How does a small protein grip a surface that mixes backbone hydrogen-bonding groups, greasy side chains and charged lysines? Each calls for different chemistry, and any polar group that gives up water needs a new partner. That is the problem at this site on the target, a UspA domain-containing protein from Exiguobacterium.

Target sequence: MGKVFLAADGSAHSKRALEKAIQLAKASDASIDIVHVVSAKESKEAALNSTGKIDLETKRQQMLQPLFDQIVAAGLEYEYIELRGEPDIELVKYANHQPYEYVVVGSRGLNTFQEFVLGSVSHKLAKRALAPVIIVK

Starting minibinder, 74 residues: RRVDAHAELRRVGGGRRAEITLRVYTEADPDPPPDVLLVETARDVDDALRRMRRVVRALYGPVPVVVTEEHFDN

A model of the two together, with the target as the first chain:
Amino acid sequence: MGKVFLAADGSAHSKRALEKAIQLAKASDASIDIVHVVSAKESKEAALNSTGKIDLETKRQQMLQPLFDQIVAAGLEYEYIELRGEPDIELVKYANHQPYEYVVVGSRGLNTFQEFVLGSVSHKLAKRALAPVIIVK
Amino acid sequence: RRVDAHAELRRVGGGRRAEITLRVYTEADPDPPPDVLLVETARDVDDALRRMRRVVRALYGPVPVVVTEEHFDN
Repeated sequence: MGKVFLAADGSAHSKRALEKAIQLAKASDASIDIVHVVSAKESKEAALNSTGKIDLETKRQQMLQPLFDQIVAAGLEYEYIELRGEPDIELVKYANHQPYEYVVVGSRGLNTFQEFVLGSVSHKLAKRALAPVIIVK
Repeated sequence: RRVDAHAELRRVGGGRRAEITLRVYTEADPDPPPDVLLVETARDVDDALRRMRRVVRALYGPVPVVVTEEHFDN
């Protein structure tokens, strides 16, 4: 059984990227690894403030739960992987730790330009991931 | 729905590998950027193109992928 990697942050871009990842996973009879990176700034703030830590965890759950619900509703298996650090570094490292069928990422930061304006994460993944990278509008 | 799927191929690494870029545009949003951009560098171009055709089929249905190879224009 293969795996599809999805980089996720709960944005509208991540939701559209997940829609494509689900279609790919169904067609490939694959599960989804949904991967989120908690920034060093967010981790430090949570450690210094216990009330702030609980609030940040709740906000993260609210942000990501609709994505988990959507995968379950589609009848697919998934794993949630939470990494800590710089997103573009940690996502590339994790995307390359095992063979994924596809790496799926949203095109965060798109604007009115004629070409994709790739965010740091999607640019690094497209450049450095070993698996095929699918960037979703 | 109408879909335009185009894969552009460029030989790299002294011709040993190819960079293949798939762009898919839809009628609902036909302007850049594409609905999906897929990038792969591969030694086995035929295998990479089969993968891209599977992606297009999974996402958009049985739509042909037009393949072009980058060449000198002068």

The structures, and every verdict that binding rises, falls or holds, are computed rather than measured.

At the start, the binder's third strand pairs with the target along V133 to K137. The preceding binder loop reaches target F116, and the binder's helix lies against target K20, Q23, L24, Y102 and I134. Mutations always refer to the binder. Each design is made from and compared with the current lead, initially the starting sequence.

Q: Does the D35A+E40K design hold the target more tightly?

A: Seemingly not; its predicted grip loosens greatly. Binder position 35 loses its salt bridge to target K20 and its backbone hydrogen bond to target K137, while binder K40 gives up the packing on target P132. Both ends of the strand appear to slacken, though the mutations cannot be judged separately.

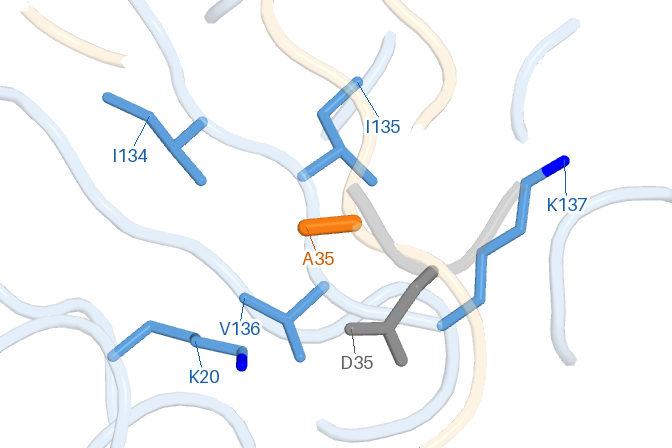
D35A near target K20 and K137, with the old side chain gray, the new one orange and target residues blue. These views use one predicted model apiece and draw its polar contacts as dashes; a bond that most other predictions lack is treated as absent in the text.

Q: Does P32H+P34Q impair binding?

A: No; predicted binding is left about intact. Binder H32 makes no lasting contact, and Q34 trades packing on target F116 for a hydrogen bond to target K20. Other loop contacts go, but binder D35 now rests against target F116 and K137, so gains may offset losses.

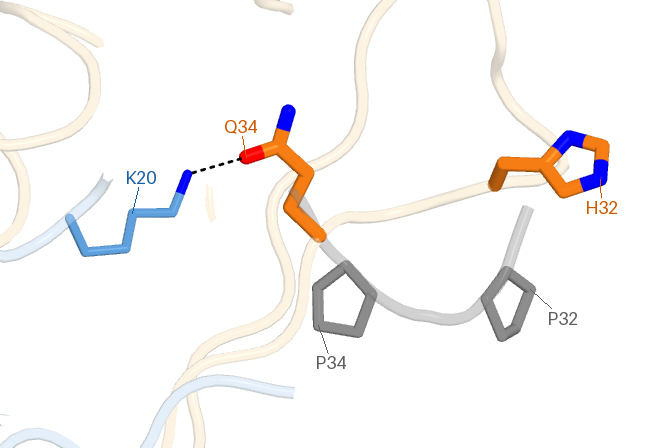
P32H+P34Q near target K20, with the old binder overlaid on the new pose.

Q: Does D35E+L37F make the binder bind better?

A: No, it is predicted to bind worse. Both strand positions keep their backbone hydrogen bonds, but the longer E35 lacks the salt bridge to target K20, and F37 no longer meets target F116. Binder V39 also loses its backbone pairing with target V133, suggesting a poorly seated strand.

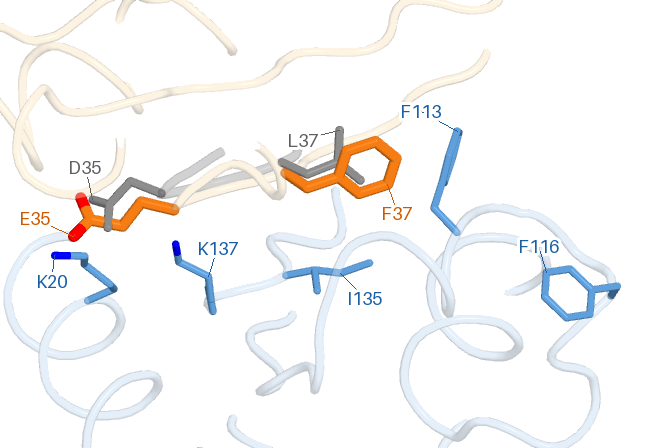
D35E+L37F beside target K20, F116, I135 and K137.

Q: What consequence does V36A+L59H have for binding?

A: Predicted binding becomes much weaker. In the current lead, V36 on the binder's strand covers target K20 and I134, and L59 on its helix nestles against target K20, Q23 and L24. A polar histidine may suit that spot poorly, but the variant cannot be placed reliably, so its contacts are unknown.

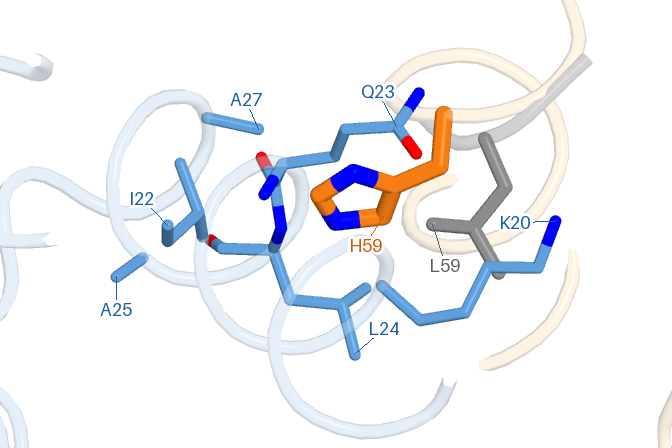
L59H overlaid on the earlier design's pose, near target K20, Q23 and L24.

Q: Relative to the current lead, is D29Y+P34Y a tighter or a looser binder?

A: Far looser, by prediction. In the binder's loop, Y29 replaces a salt bridge to target K137 with packing on target R16 and K137 and a hydrogen bond to that arginine. Binder Y34 still meets target F116, but neighbouring P33 loses its hold on target L110 and F116 and its hydrogen bond to target K137. The large rings may displace the loop.

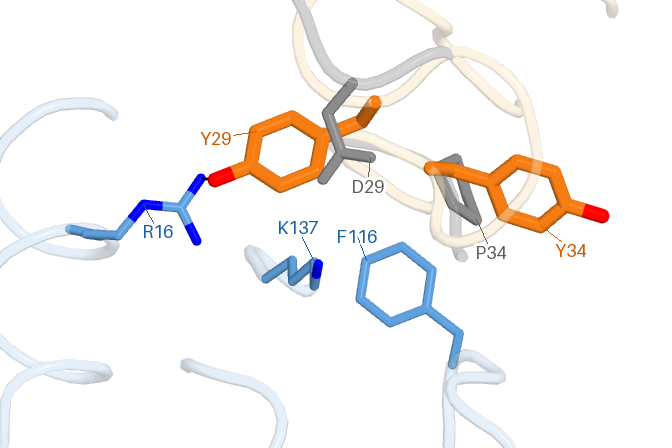
D29Y+P34Y with target R16, F116 and K137.

Q: Is binding lost with V55W+A58N?

A: Yes, computed binding declines sharply. On the binder's helix, W55 touches target L24, Y102 and I134 just as valine does, while N58 finds no stable partner. Binder D35 and L59 both lose contact with target K20, although binder Y60 gains a hydrogen bond to it. The bulky indole may shift its surroundings.

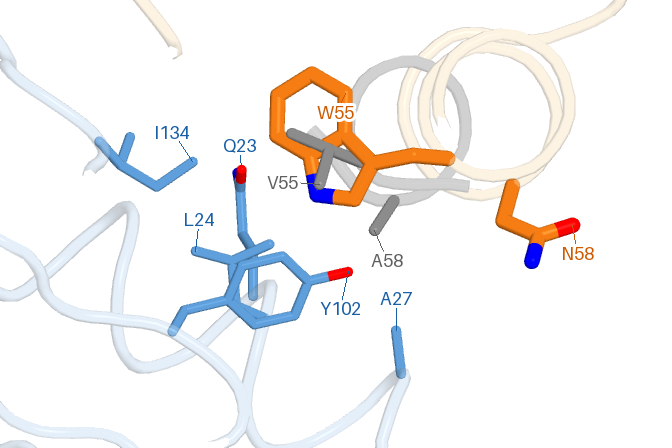
V55W+A58N facing target L24, A27, Y102 and I134.

Q: Does the L37F+V55Y design grip the target more tightly?

A: Seemingly not; its modelled grip is far weaker. No trustworthy bound arrangement emerges to explain why. In the current lead, L37 fits against target F116 and I135, and V55 against target L24, Y102 and I134, so aromatic rings could crowd either patch.

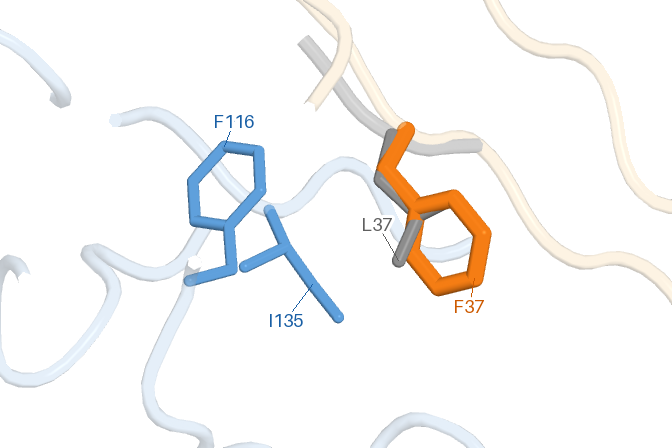
L37F beside target F116 and I135.

Q: Does D35W+V55Y impair binding?

A: Yes, predicted binding is severely impaired. Tryptophan cannot form the binder strand's salt bridge to target K20, and tyrosine again enlarges helix position 55. With the placement uncertain, crowding remains only a guess.

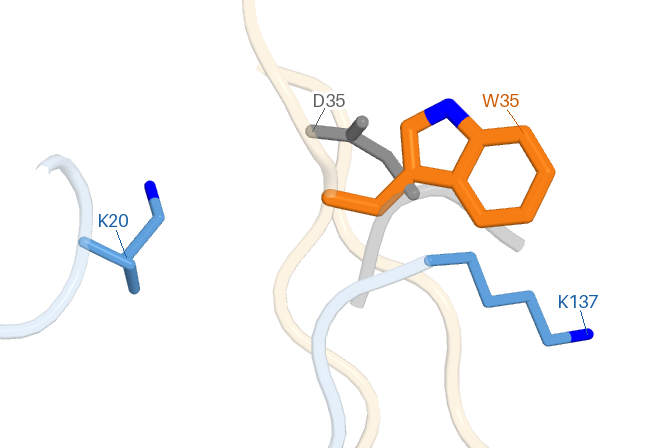
D35W beside target K20 and K137.

Q: Does L38G+V55Y make the binder bind better?

A: No, it is expected to bind far worse. Binder L38 and V55 both lean on target I134 in the current lead. Glycine removes the strand's side chain there and frees its backbone, but again no dependable complex is available. V55Y is common to this design and the previous two, making it a suspect.

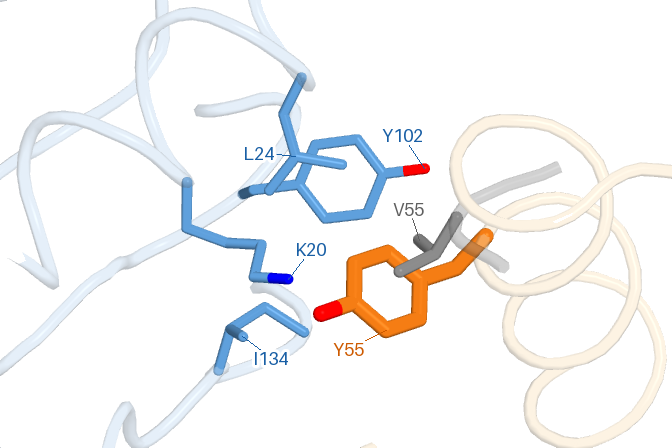
V55Y among target K20, L24, Y102 and I134.

Q: What does A58R+L59I do to binding?

A: Computed binding becomes much weaker. On the binder's helix, R58 gains packing on target L24 and A27 and a hydrogen bond to target Y102. Binder I59 keeps its backbone hydrogen bond to target Q23 but stops packing there, and the binder's loop loses some contact with target L110 and F116. These mixed changes do not readily explain so large a drop.

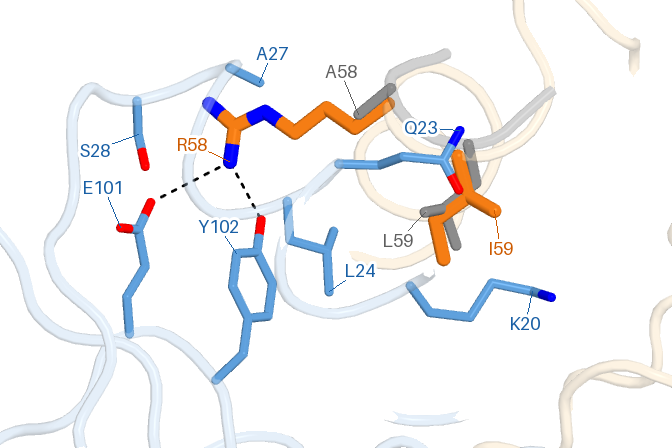
A58R+L59I near target Q23, L24, A27 and Y102.

Q: Is E40L+R51Q a tighter or a looser binder than the current lead?

A: Tighter, by prediction, so it becomes the current lead and both mutations carry forward. On the binder's strand, L40 sits against target P132 as the glutamate does, and neighbouring V39 gains packing on target A126. Q51, on the binder's helix, only grazes target P132. Leucine plausibly suits the nonpolar proline ring better than a charged side chain, though neither mutation is tested alone.

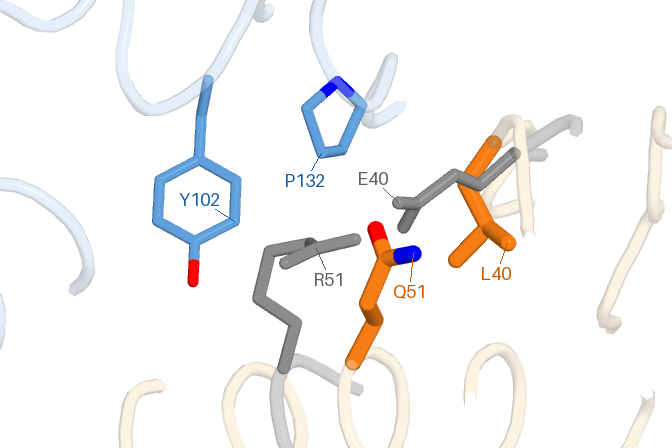
E40L+R51Q beside target Y102 and P132.

Q: Is binding lost with P32N+V39W?

A: No, predicted binding is roughly preserved, and the current lead stays. N32 in the binder's loop has no persistent partner. Binder W39 keeps valine's packing on target A126 and backbone pairing with target V133, so there seems to be room for bulk but no reward.

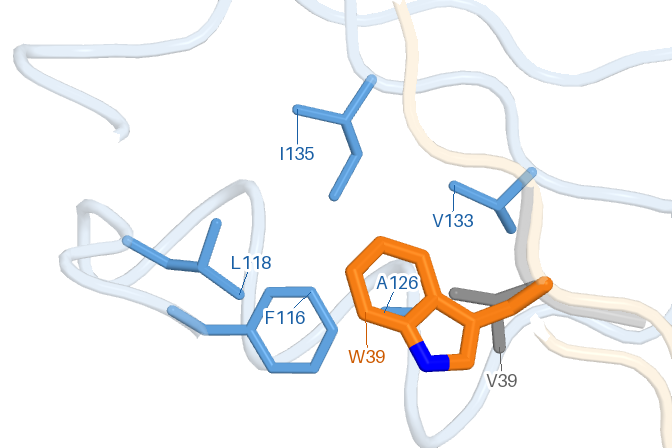
V39W near target F116, A126, V133 and I135.

Q: Does the V55W+A58F design hold on more tightly?

A: Seemingly not; its computed grip loosens greatly. Binder W55 adds contact with target L24, while position 58 moves from that leucine to target A27. Binder L59 then no longer packs against target K20 or Q23, as though the large rings prop the helix away.

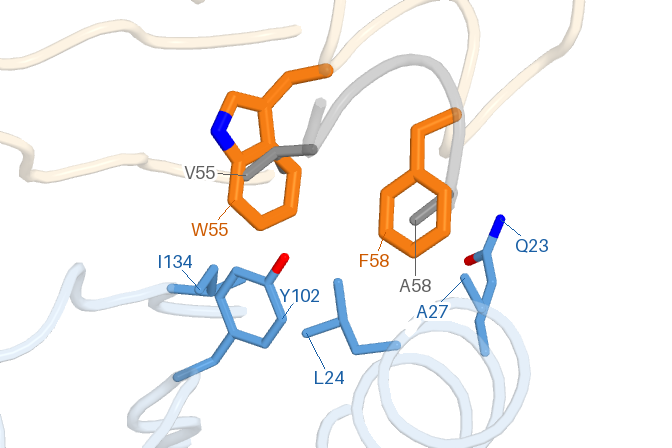
V55W+A58F facing target L24, A27, Y102 and I134.

Q: Does T21V+V36A impair binding?

A: No; modelled binding is essentially intact, though neither mutation is kept. V21, on the binder's second strand, makes no lasting target contact. Binder A36 still touches target K20 but no longer reaches target I134. This tolerance points to L59H as the likelier problem in V36A+L59H, although the backgrounds differ.

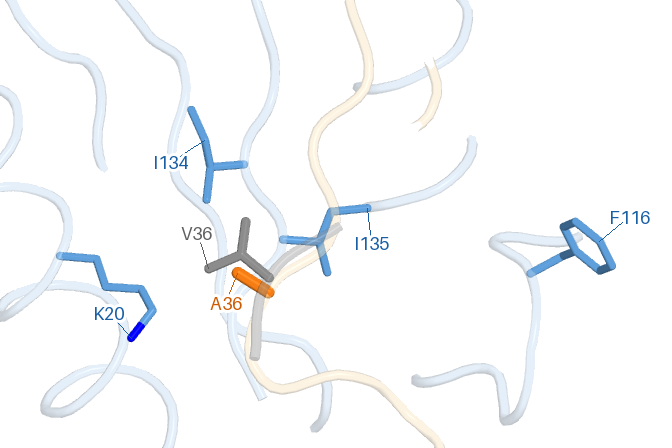
V36A near target K20 and I134.

Q: Does Y25V+D35T make the binder bind better?

A: Yes, predicted binding goes up, and both mutations join the current lead. Binder T35 keeps the backbone hydrogen bond to target K137 without the salt bridge to target K20, and binder R17 gains a hydrogen bond to the backbone of target A126. Position 25, on the second strand, has no steady target partner before or after. Both new residues are beta-branched and may stabilize the binder's strands, but the contacts alone do not explain the gain.

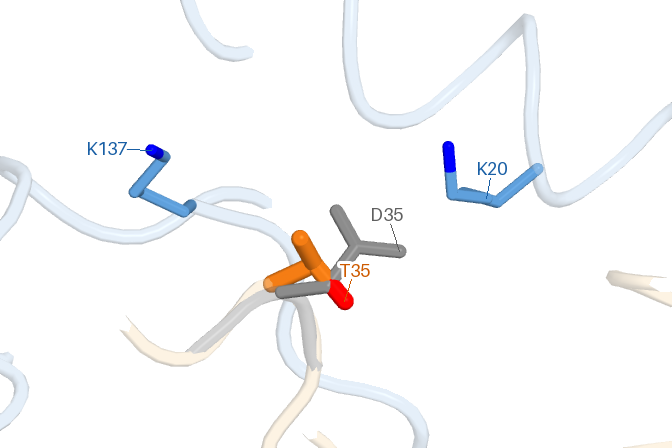
D35T beside target K20 and K137.

Q: What consequence does V36L+V55W have for binding?

A: Predicted binding becomes much weaker. Binder L36 gains packing on target K20, I134 and V136, but W55 exchanges target I134 for P132. Further along the binder's helix, A58 leaves target L24 and L59 leaves target K20, again suggesting that bulk at position 55 unseats the helix.

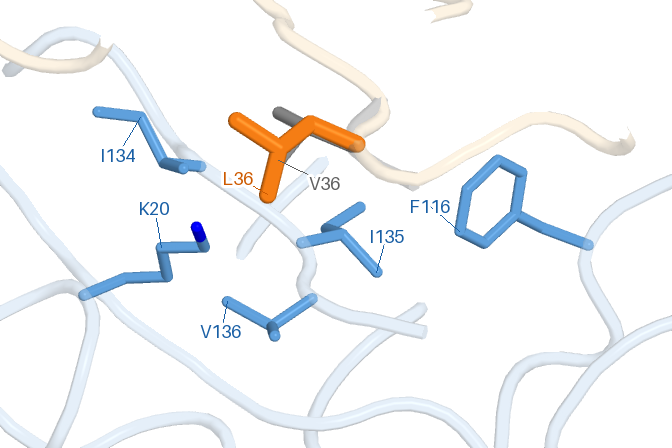
V36L among target K20, I134 and V136.

Q: Relative to the current lead, is L38V+L40F tighter or looser?

A: Neither; predicted affinity about matches, and the mutations are not kept. On the binder's strand, V38 still meets target I134 and F40 still covers target P132. Both positions seem to accept nonpolar side chains of different sizes.

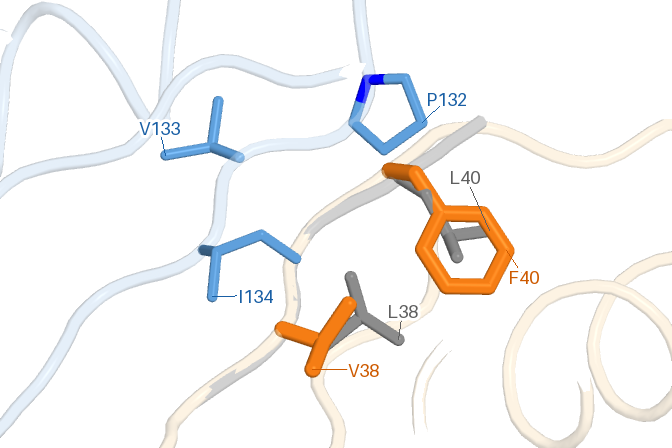
L38V+L40F along target P132, V133 and I134.

The best design overall is Y25V+D35T+E40L+R51Q. It is predicted to bind far better than the start, with a confidently modelled interface.

Final sequence: RRVDAHAELRRVGGGRRAEITLRVVTEADPDPPPTVLLVLTARDVDDALRQMRRVVRALYGPVPVVVTEEHFDN

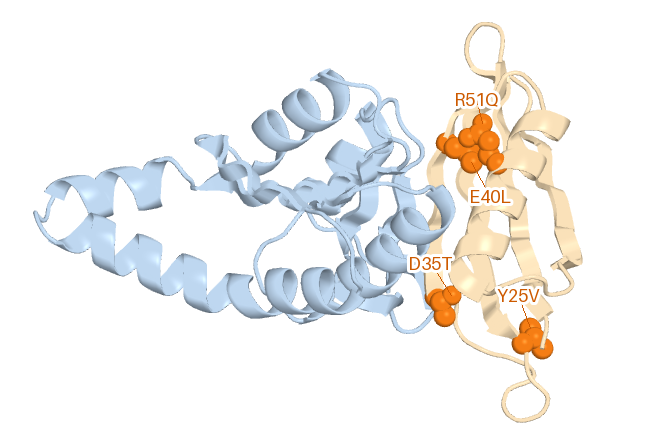
The whole final complex, with the target pale blue, the binder pale orange and side chains that differ from the start as orange spheres.

For this target, the predictions favor a strand whose backbone pairs through binder positions 35, 37 and 39 with target K137, I135 and V133. Threonine serves at 35, so the salt bridge there appears dispensable. Nonpolar side chains complete the strand: leucine at 37 against target F116 and I135, leucine or valine at 38 against target I134, valine or tryptophan at 39 against target A126, and leucine or phenylalanine at 40 against target P132. Around it, binder P34 covers target L110 and F116, while binder R17 and R23 form hydrogen bonds to target A126 and Q114.

On the binder's helix, the predictions favor a compact aliphatic face: V55 against target Y102 and I134, A58 against target L24, and L59 against target K20, Q23 and L24. Because mutations come in pairs, individual blame is an inference. Even so, the predictions counsel caution over phenylalanine at 37 or replacing A58 and L59, and argue most consistently against a large aromatic ring at 55.